Shaping a nanobody against a DUF1902 domain-containing protein

Target sequence: MERLVNIHIEKLSEGLYLATSEEVPGLVAQGRTVAEAVEIARDVIRKLLEAREERQNTAVKFLPLPNSFDYSLIIGS

Starting nanobody: QVQLQESGGGLVQAGSSLRLACAATGSFFRILGMGWYRQAPGKQRGMVAIILNDVYPNYADSVKGRFTISRDNAKNTVYLQMNSLKPEDTATYYCHALVVRRGSSPRDAKEYWGQGTQVTVSS

Predicted starting complex, target first:
């Protein structure tokens, strides 16, 4: 089942992107593009969820996927 | 408040290896991640290797397979193992750290830079 997590993207000096989240404790991911940072963030979240299943004490605040919403898509050229 | 201390630079022949180290010191801060950038004369400073997420370090294409970044979180130290050095690797190498105040959100991270260490590779 798909779920929503908010992430924050910050462009660092020298062209690197940092991904963090208030809702996912421990998420820190980086990439040379926003798309790369997002993909790494997605995988890090999966790994954190696997670890939480073992410990059962890490909270991730998921939002339900609405039936209708606007979505901003990042595309390369 | 955070200070970065670089070491390990020098003059070597092509094909040689060097290991750079950078230790972060300070109080009331948490290091989110560290990395290395380099700048050759007449060029812009560019990323060499960064490690903010231990599973997914990032490397510049020109150093993949030759350089390895690692860190020791207990010592707040990052290392760059540079193998098979080429004259093109000649540059000032700068340590870089992303630092957040202890208790603050990671989104408030700030960037810190070292003074730089010279690496010169002769042919």
């Amino acid at each position: 089942m798909e779920r929503l997590v908010n992430i924050h993207i910050e462009k660092l000096s020298e062209g690197l992107y940092l991904a963090t989240s208030e809702e996912v404790p421990g998420l820190v991911a980086q990439g040379r593009t926003v798309a790369e940072a997002v993909e790494i963030a997605r995988d890090v979240i999966r790994k954190l969820l696997e670890a939480r299943e073992e410990r059962q004490n890490t909270a991730v605040k998921f939002l339900p996927l609405p039936n209708s919403f606007d979505y901003s898509l990042i595309i390369g050229s | 408040q955070v200070q970065l201390q670089e070491s390990g630079g020098g003059l070597v022949q092509a094909g040689s290896s060097l290991r750079l180290a950078c230790a972060a010191t300070g109080s009331f801060f948490r290091i989110l991640g560290m990395g290395w950038y380099r700048q050759a004369p007449g060029k812009q400073r560019g990323m060499v290797a960064i490690i903010l997420n231990d599973v997914y370090p990032n490397y510049a294409d020109s150093v993949k397979g030759r350089f390895t970044i690692s860190r020791d979180n207990a010592k707040n130290t990052v290392y760059l193992q540079m193998n098979s050095l080429k004259p093109e690797d000649t540059a000032t190498y700068y340590c870089h750290a992303l630092v957040v105040r202890r208790g603050s959100s990671p989104r408030d991270a700030k960037e810190y830079w070292g003074q730089g260490t010279q690496v010169t590779v002769s042919s």

The site spans target strands bearing His8, Leu12, Ser13, Leu18 and Thr20, loop residues Glu14, Glu22 and Val28, and a helix around Val44. The nanobody's CDR3 lies along the strands, while CDR2 reaches Val28 and the helix. Residues are numbered sequentially, not by an antibody scheme, and all substitutions are in the nanobody. Every structure and binding outcome here is computed; none is measured.

1. What do Tyr59→Ile in CDR2 and Ser105→Thr, Arg107→Asn and Glu111→Asp in CDR3 do? Predicted affinity falls, and no reliable pose emerges. Arg107 normally rests against the target's His8 and forms a salt bridge with Glu22. Short, neutral asparagine cannot make that bridge, a plausible cause, though four changes share the result.

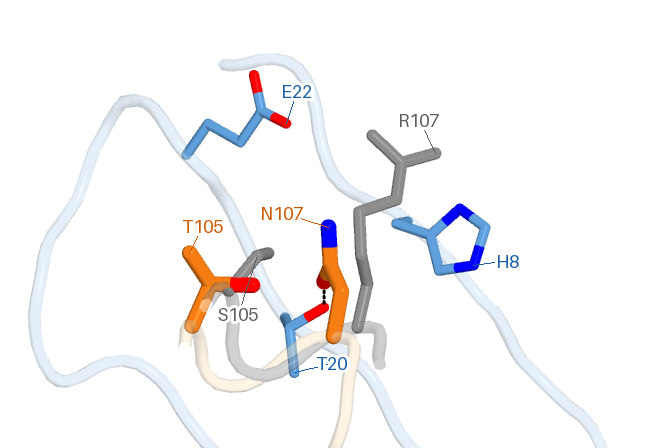
Arg107→Asn and Ser105→Thr near target His8, Thr20 and Glu22, with old side chains gray, new ones orange and target residues blue. Dashes in these pictures mark polar contacts in a single prediction; only those that persist from model to model count as bonds in the text.

2. How about Asn53→Arg, Val55→Phe and Tyr56→Phe in CDR2, with Ser105→Ile? Predicted affinity drops, and the binding position is uncertain. In the starting design, Asn53 hydrogen-bonds to the target's Val28 backbone and Tyr56 lies against Asp43 and Val44. Larger residues at 53 and 55 may crowd this loop.

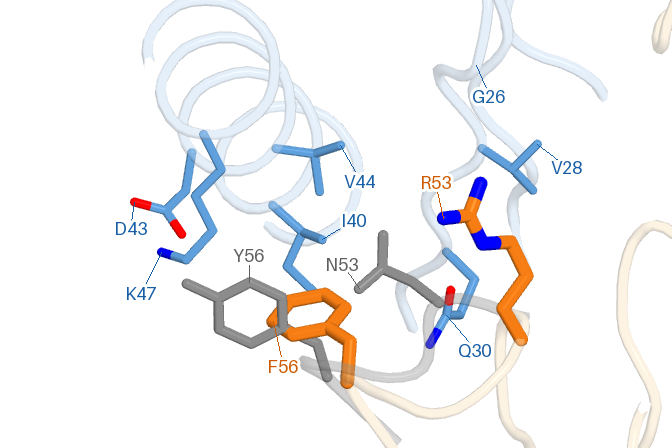
Tyr56→Phe and Asn53→Arg, laid onto the earlier pose, near target Val28, Asp43 and Val44.

3. What follows from Leu32→Trp in CDR1, Tyr56→Asn, Asn58→Gly and Ser105→Thr? Predicted affinity is about level, so the starting design remains the current lead. The nanobody docks differently, however. Residue 32 moves from the target's Val28 to Ile40, residue 56 leaves the helix to hydrogen-bond with Ser13 and Glu14, and residue 105 loses its bond to Glu22.

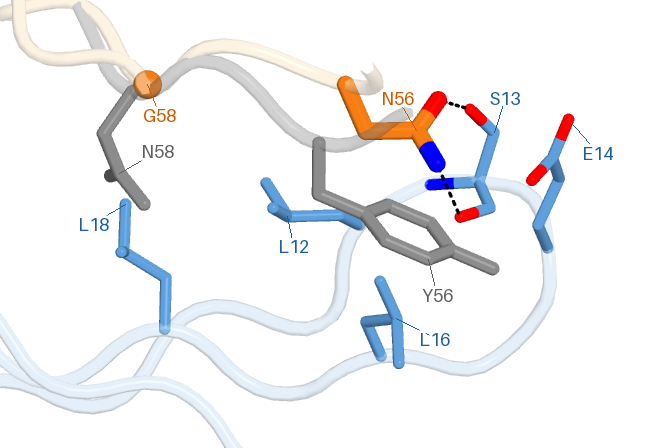
Tyr56→Asn and Asn58→Gly near target Leu12, Ser13, Glu14 and Leu18, with the old binder laid onto the new pose.

4. Where do Leu32→Met, Tyr56→Gly, Leu98→Phe and Glu111→Thr take the design? Predicted affinity falls, with no dependable complex. All four original residues touch the target: Leu98, for instance, nestles against its Leu12 and Leu18, and Glu111 hydrogen-bonds to its Ser13. A rigid ring at 98 or a short threonine at 111 may fit those partners poorly.

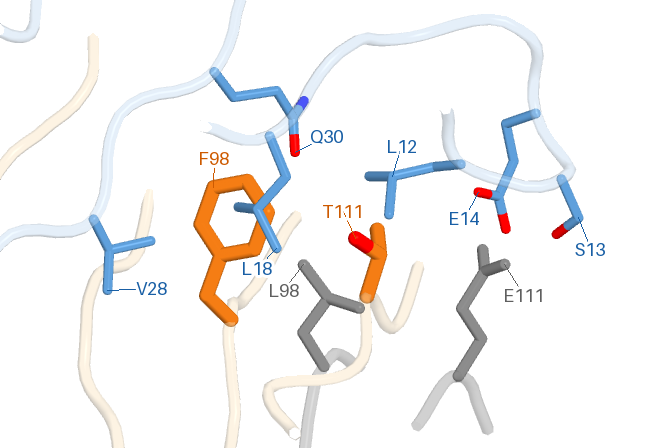
Leu98→Phe and Glu111→Thr near target Leu12, Ser13 and Leu18.

5. And Leu32→Ala, Pro57→Ser, Leu98→Gly and Pro106→Gly? Modelled affinity declines, and the pose is unresolved. These substitutions strip away side chains that cover the target's Val28, Leu12, Leu18 and Thr20, so lost hydrophobic contact is a likely explanation.

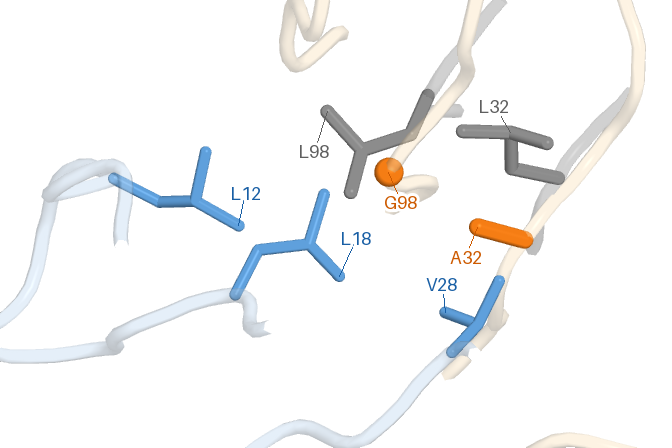
Leu98→Gly and Leu32→Ala near target Leu12, Leu18 and Val28.

6. What happens with Leu98→Ile, Pro106→Asp, Asp108→Asn and Glu111→Asp, all in CDR3? Predicted affinity rises, making this the current lead. Ile98 still meets the target's Leu12 and Leu18, Asp106 still meets Thr20, and the shorter Asp111 keeps hydrogen bonds to Ser13's side chain and backbone. Residue 108 has no lasting contact before or after.

The pose shifts: the nanobody's framework residues Tyr37 and Trp113 gain hydrogen bonds to the target's Gln30 and Ser13, respectively. Meanwhile, its Ile50 and Leu52 ease off Gln30, and Met47 leaves target Arg32. The new fit may explain the gain, but no single substitution can claim it.

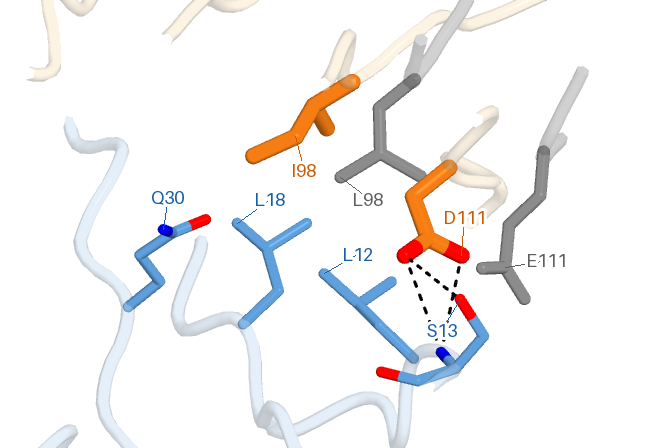
Glu111→Asp and Leu98→Ile near target Leu12, Ser13, Leu18 and Gln30.

7. How does the new lead respond to Leu32→Val, Ser105→Glu, Asp106→Gly and Ala109→Ser? Predicted affinity falls sharply, leaving no trustworthy pose. Ser105 hydrogen-bonds to the target's Glu22, and a glutamate here would probably repel that partner. Glycine at 106 also removes a side chain beside the target's Thr20.

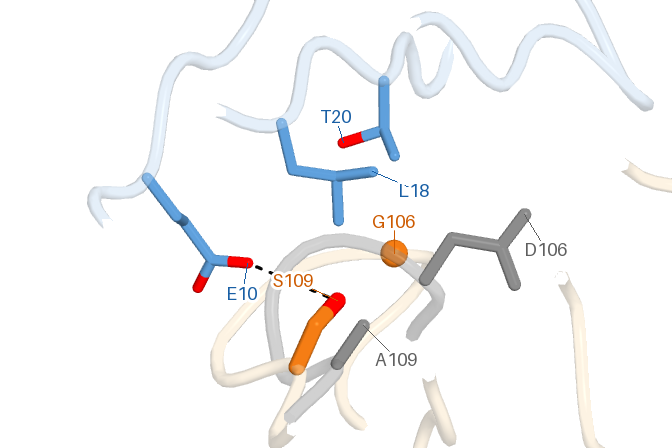
Ala109→Ser and Asp106→Gly near target Glu10, Leu18 and Thr20.

8. What comes of Ile31→Val in CDR1 and Ser105→Pro? Predicted affinity rises, and both join the current lead. Pro105 presses against the target's Glu22 where serine made a hydrogen bond. New backbone hydrogen bonds link the nanobody's Asp106 to target Thr20, and its Asn108 and Ala109 to target Glu10, although Leu32 slips off target Val28. Proline may hold CDR3 in a shape that suits these strands. Residue 31 makes no consistent contact either way, but an indirect role remains possible.

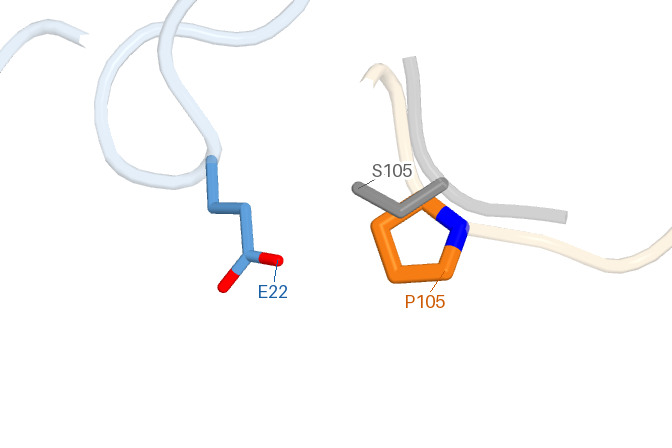
Ser105→Pro beside target Glu22.

9. What is the effect of Asn53→Trp, Val55→Trp, Arg107→Asn and Asp111→Tyr? Expected affinity drops steeply, and no clear docking appears. The design gives up Arg107's salt bridge to the target's Glu22 and the carboxylate beside Ser13. It also puts a large ring where Val55 fits against the target's Lys47 and Leu48. Any of these could contribute.

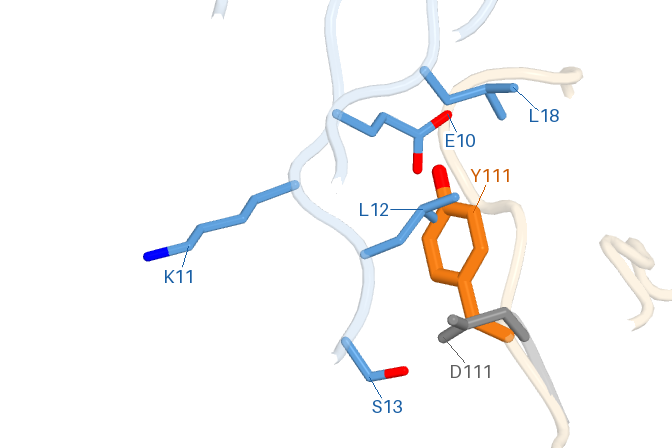
Asp111→Tyr, laid onto the earlier pose, near target Leu12 and Ser13.

10. What about Asn53→Leu and Val55→Pro? Predicted affinity falls a long way, and the complex is poorly defined. In the lead, Asn53 only grazes the target's Gly26 and Val28, while Val55 contacts the helix. Proline restricts the backbone and removes its amide hydrogen, which may distort CDR2, though leucine's part cannot be separated.

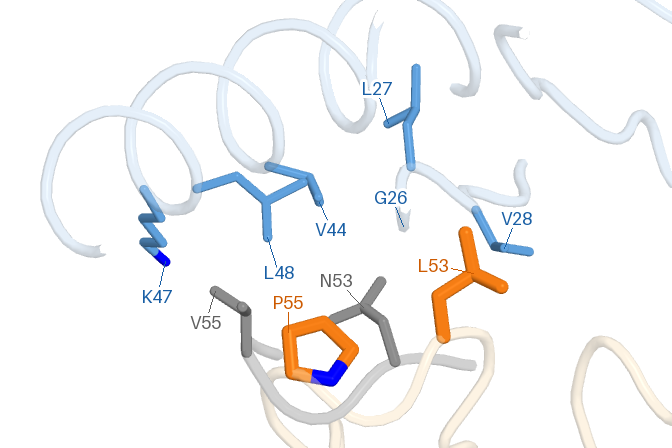
Asn53→Leu and Val55→Pro, laid onto the earlier pose, near target Gly26, Val28, Lys47 and Leu48.

11. What if Asn53→Leu and Val55→Pro come with Arg107→Gln and Asp111→Gly? Predicted affinity is again far below the lead's, without a credible pose. Glutamine lacks the charge that pairs with the target's Glu22, and glycine has no side chain for Ser13. The CDR2 pair already causes a large drop, so this says little about the additions.

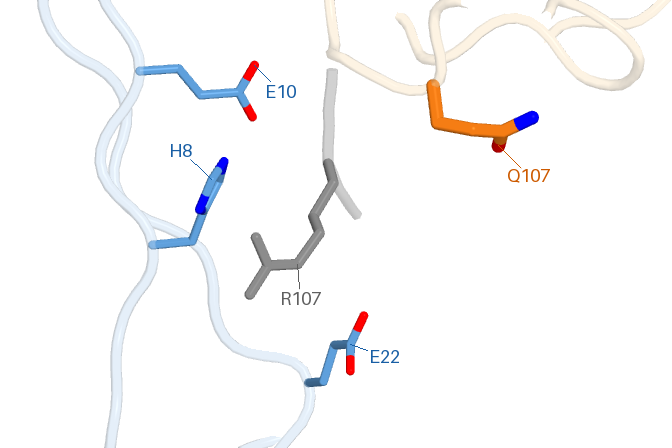
Arg107→Gln, laid onto the earlier pose, near target His8, Glu10 and Glu22.

12. How do Asn53→Gly, Val100→Thr, Asp106→Arg and Asp111→Glu fare? Modelled affinity plunges, and the placement is unreliable. Residues 53 and 100 have little or no target contact in the lead, so suspicion rests on the longer side chains replacing the aspartates at the target's Thr20 and Ser13. Glu111 makes the Ser13 bonds in the starting design, which leaves Arg106 the likelier cause.

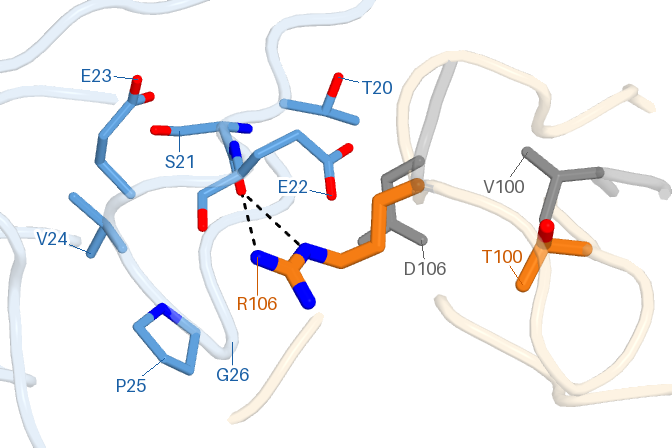
Asp106→Arg and Val100→Thr, with target Thr20, Glu22 and Gly26.

13. What does Asn53→Gly do alongside Val55→Ile? Predicted affinity holds about steady, and the lead stays as it is. Gly53 merely brushes the target's Val28, suggesting the asparagine side chain is dispensable here. Ile55 keeps contact with the target's Leu48 but trades Lys47 for Val44.

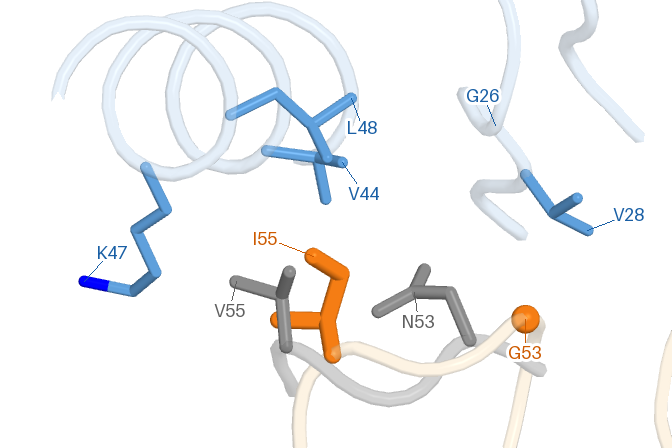
Val55→Ile and Asn53→Gly near target Val28, Val44, Lys47 and Leu48.

14. And Asn53→Gly and Val55→Ile together with Pro57→Ile and Val100→Thr? Predicted affinity rises, and all four enter the current lead. Ile55 now spans the target's Val44, Lys47 and Leu48, while Tyr56 releases Lys47. The nanobody's Asp54 settles against target Gly26 with a backbone-to-backbone hydrogen bond, and Leu32 returns to target Val28.

Comparison with design 13 points to Ile57, Thr100 or both, yet neither steadily touches the target. The effect is presumably indirect; removing the proline may let CDR2 settle closer.

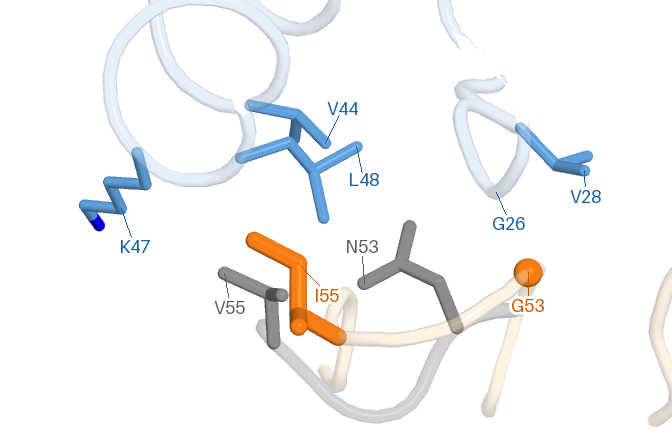
Val55→Ile and Asn53→Gly near target Gly26, Val44, Lys47 and Leu48.

15. What do Asp54→Arg and Asp106→Gln bring? Predicted affinity falls heavily. Arg54 keeps the backbone bond to the target's Gly26 but loses the close packing. Gln106 still touches the target's Thr20, but its backbone bond switches from Thr20 to Glu22. The nanobody's Pro105 also leaves Glu22, and its Asn108 and Ala109 lose their bonds to Glu10, suggesting CDR3 has slipped out of alignment.

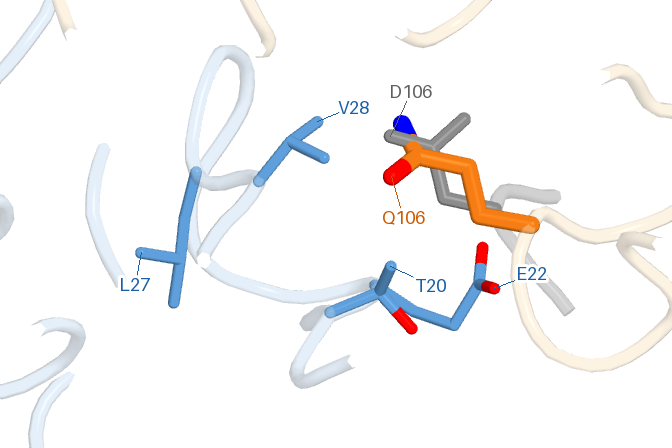
Asp106→Gln near target Thr20 and Glu22.

16. What results from Leu32→Phe and Leu52→Val? Computed affinity drops markedly, with no settled pose. Both leucines lie against the target's Val28, and Leu52 also covers Ala29 and Gln30. The replacements remain hydrophobic, so shape probably matters: phenylalanine may be too bulky, or valine too short.

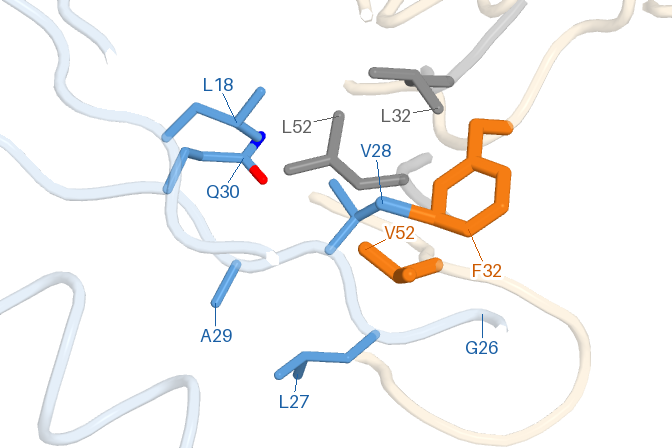
Leu52→Val and Leu32→Phe near target Val28, Ala29 and Gln30.

17. How does CDR2 take Ile50→Leu, Leu52→Gln, Gly53→Glu and Tyr56→Leu? Predicted affinity falls substantially. Leu50 makes firmer contact with the target's Gln30. Gln52 hydrogen-bonds to the target's Val28 backbone but gives up Ala29 and Gln30, and Glu53 only skims the surface. Leu56 shifts from the target's Ile40 and Val44 to Lys47 and Leu48, while Asp54 loses target Gly26 and Ile55 loses target Val44. New framework contacts with the target's Arg32 and Leu16 apparently cannot offset the disturbed CDR2 fit.

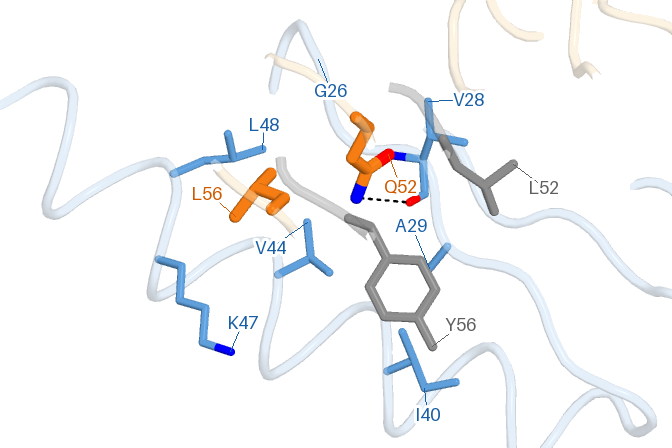
Leu52→Gln and Tyr56→Leu near target Val28, Ile40, Val44, Lys47 and Leu48.

The best overall is design 14, which carries the substitutions from designs 6 and 8 as well as its own. Its predicted affinity is far above the starting design's, and its interface is modelled with confidence.

Final nanobody: QVQLQESGGGLVQAGSSLRLACAATGSFFRVLGMGWYRQAPGKQRGMVAIILGDIYINYADSVKGRFTISRDNAKNTVYLQMNSLKPEDTATYYCHAIVTRRGSPDRNAKDYWGQGTQVTVSS

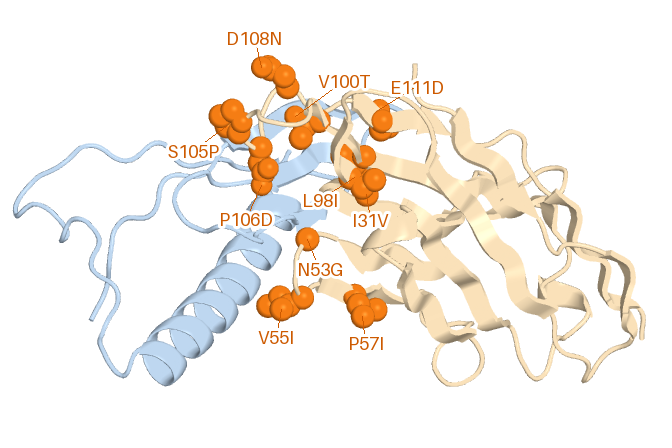
The final complex, with the target pale blue, the nanobody pale orange and side chains that differ from the start as orange spheres.

So what does this target want? Along its strands, the predictions favor a CDR3 whose backbone hydrogen-bonds to target Thr20 and Glu10, with Pro105 and a compact Asp106. They favor positively charged Arg107 at the target's His8 and Glu22, aliphatic Ile98 on Leu12 and Leu18, and a carboxylate at 111 for Ser13. The nanobody's Tyr37 and Trp113 add hydrogen bonds to target Gln30 and Ser13.

Across the rest of the site, they favor leucines at 32 and 52 over the target's Val28, and Asp54 close to its Gly26. Hydrophobic Ile55 and aromatic Tyr56 together cover the helix at Ile40, Val44, Lys47 and Leu48, while position 53 can do without a side chain.

The predictions disfavor designs with bulk at 53, rings at 55, long side chains at 106, an acid at 105, a neutral residue at 107 or stripped hydrophobic contacts. These substitutions all come in groups, so each warning is an inference.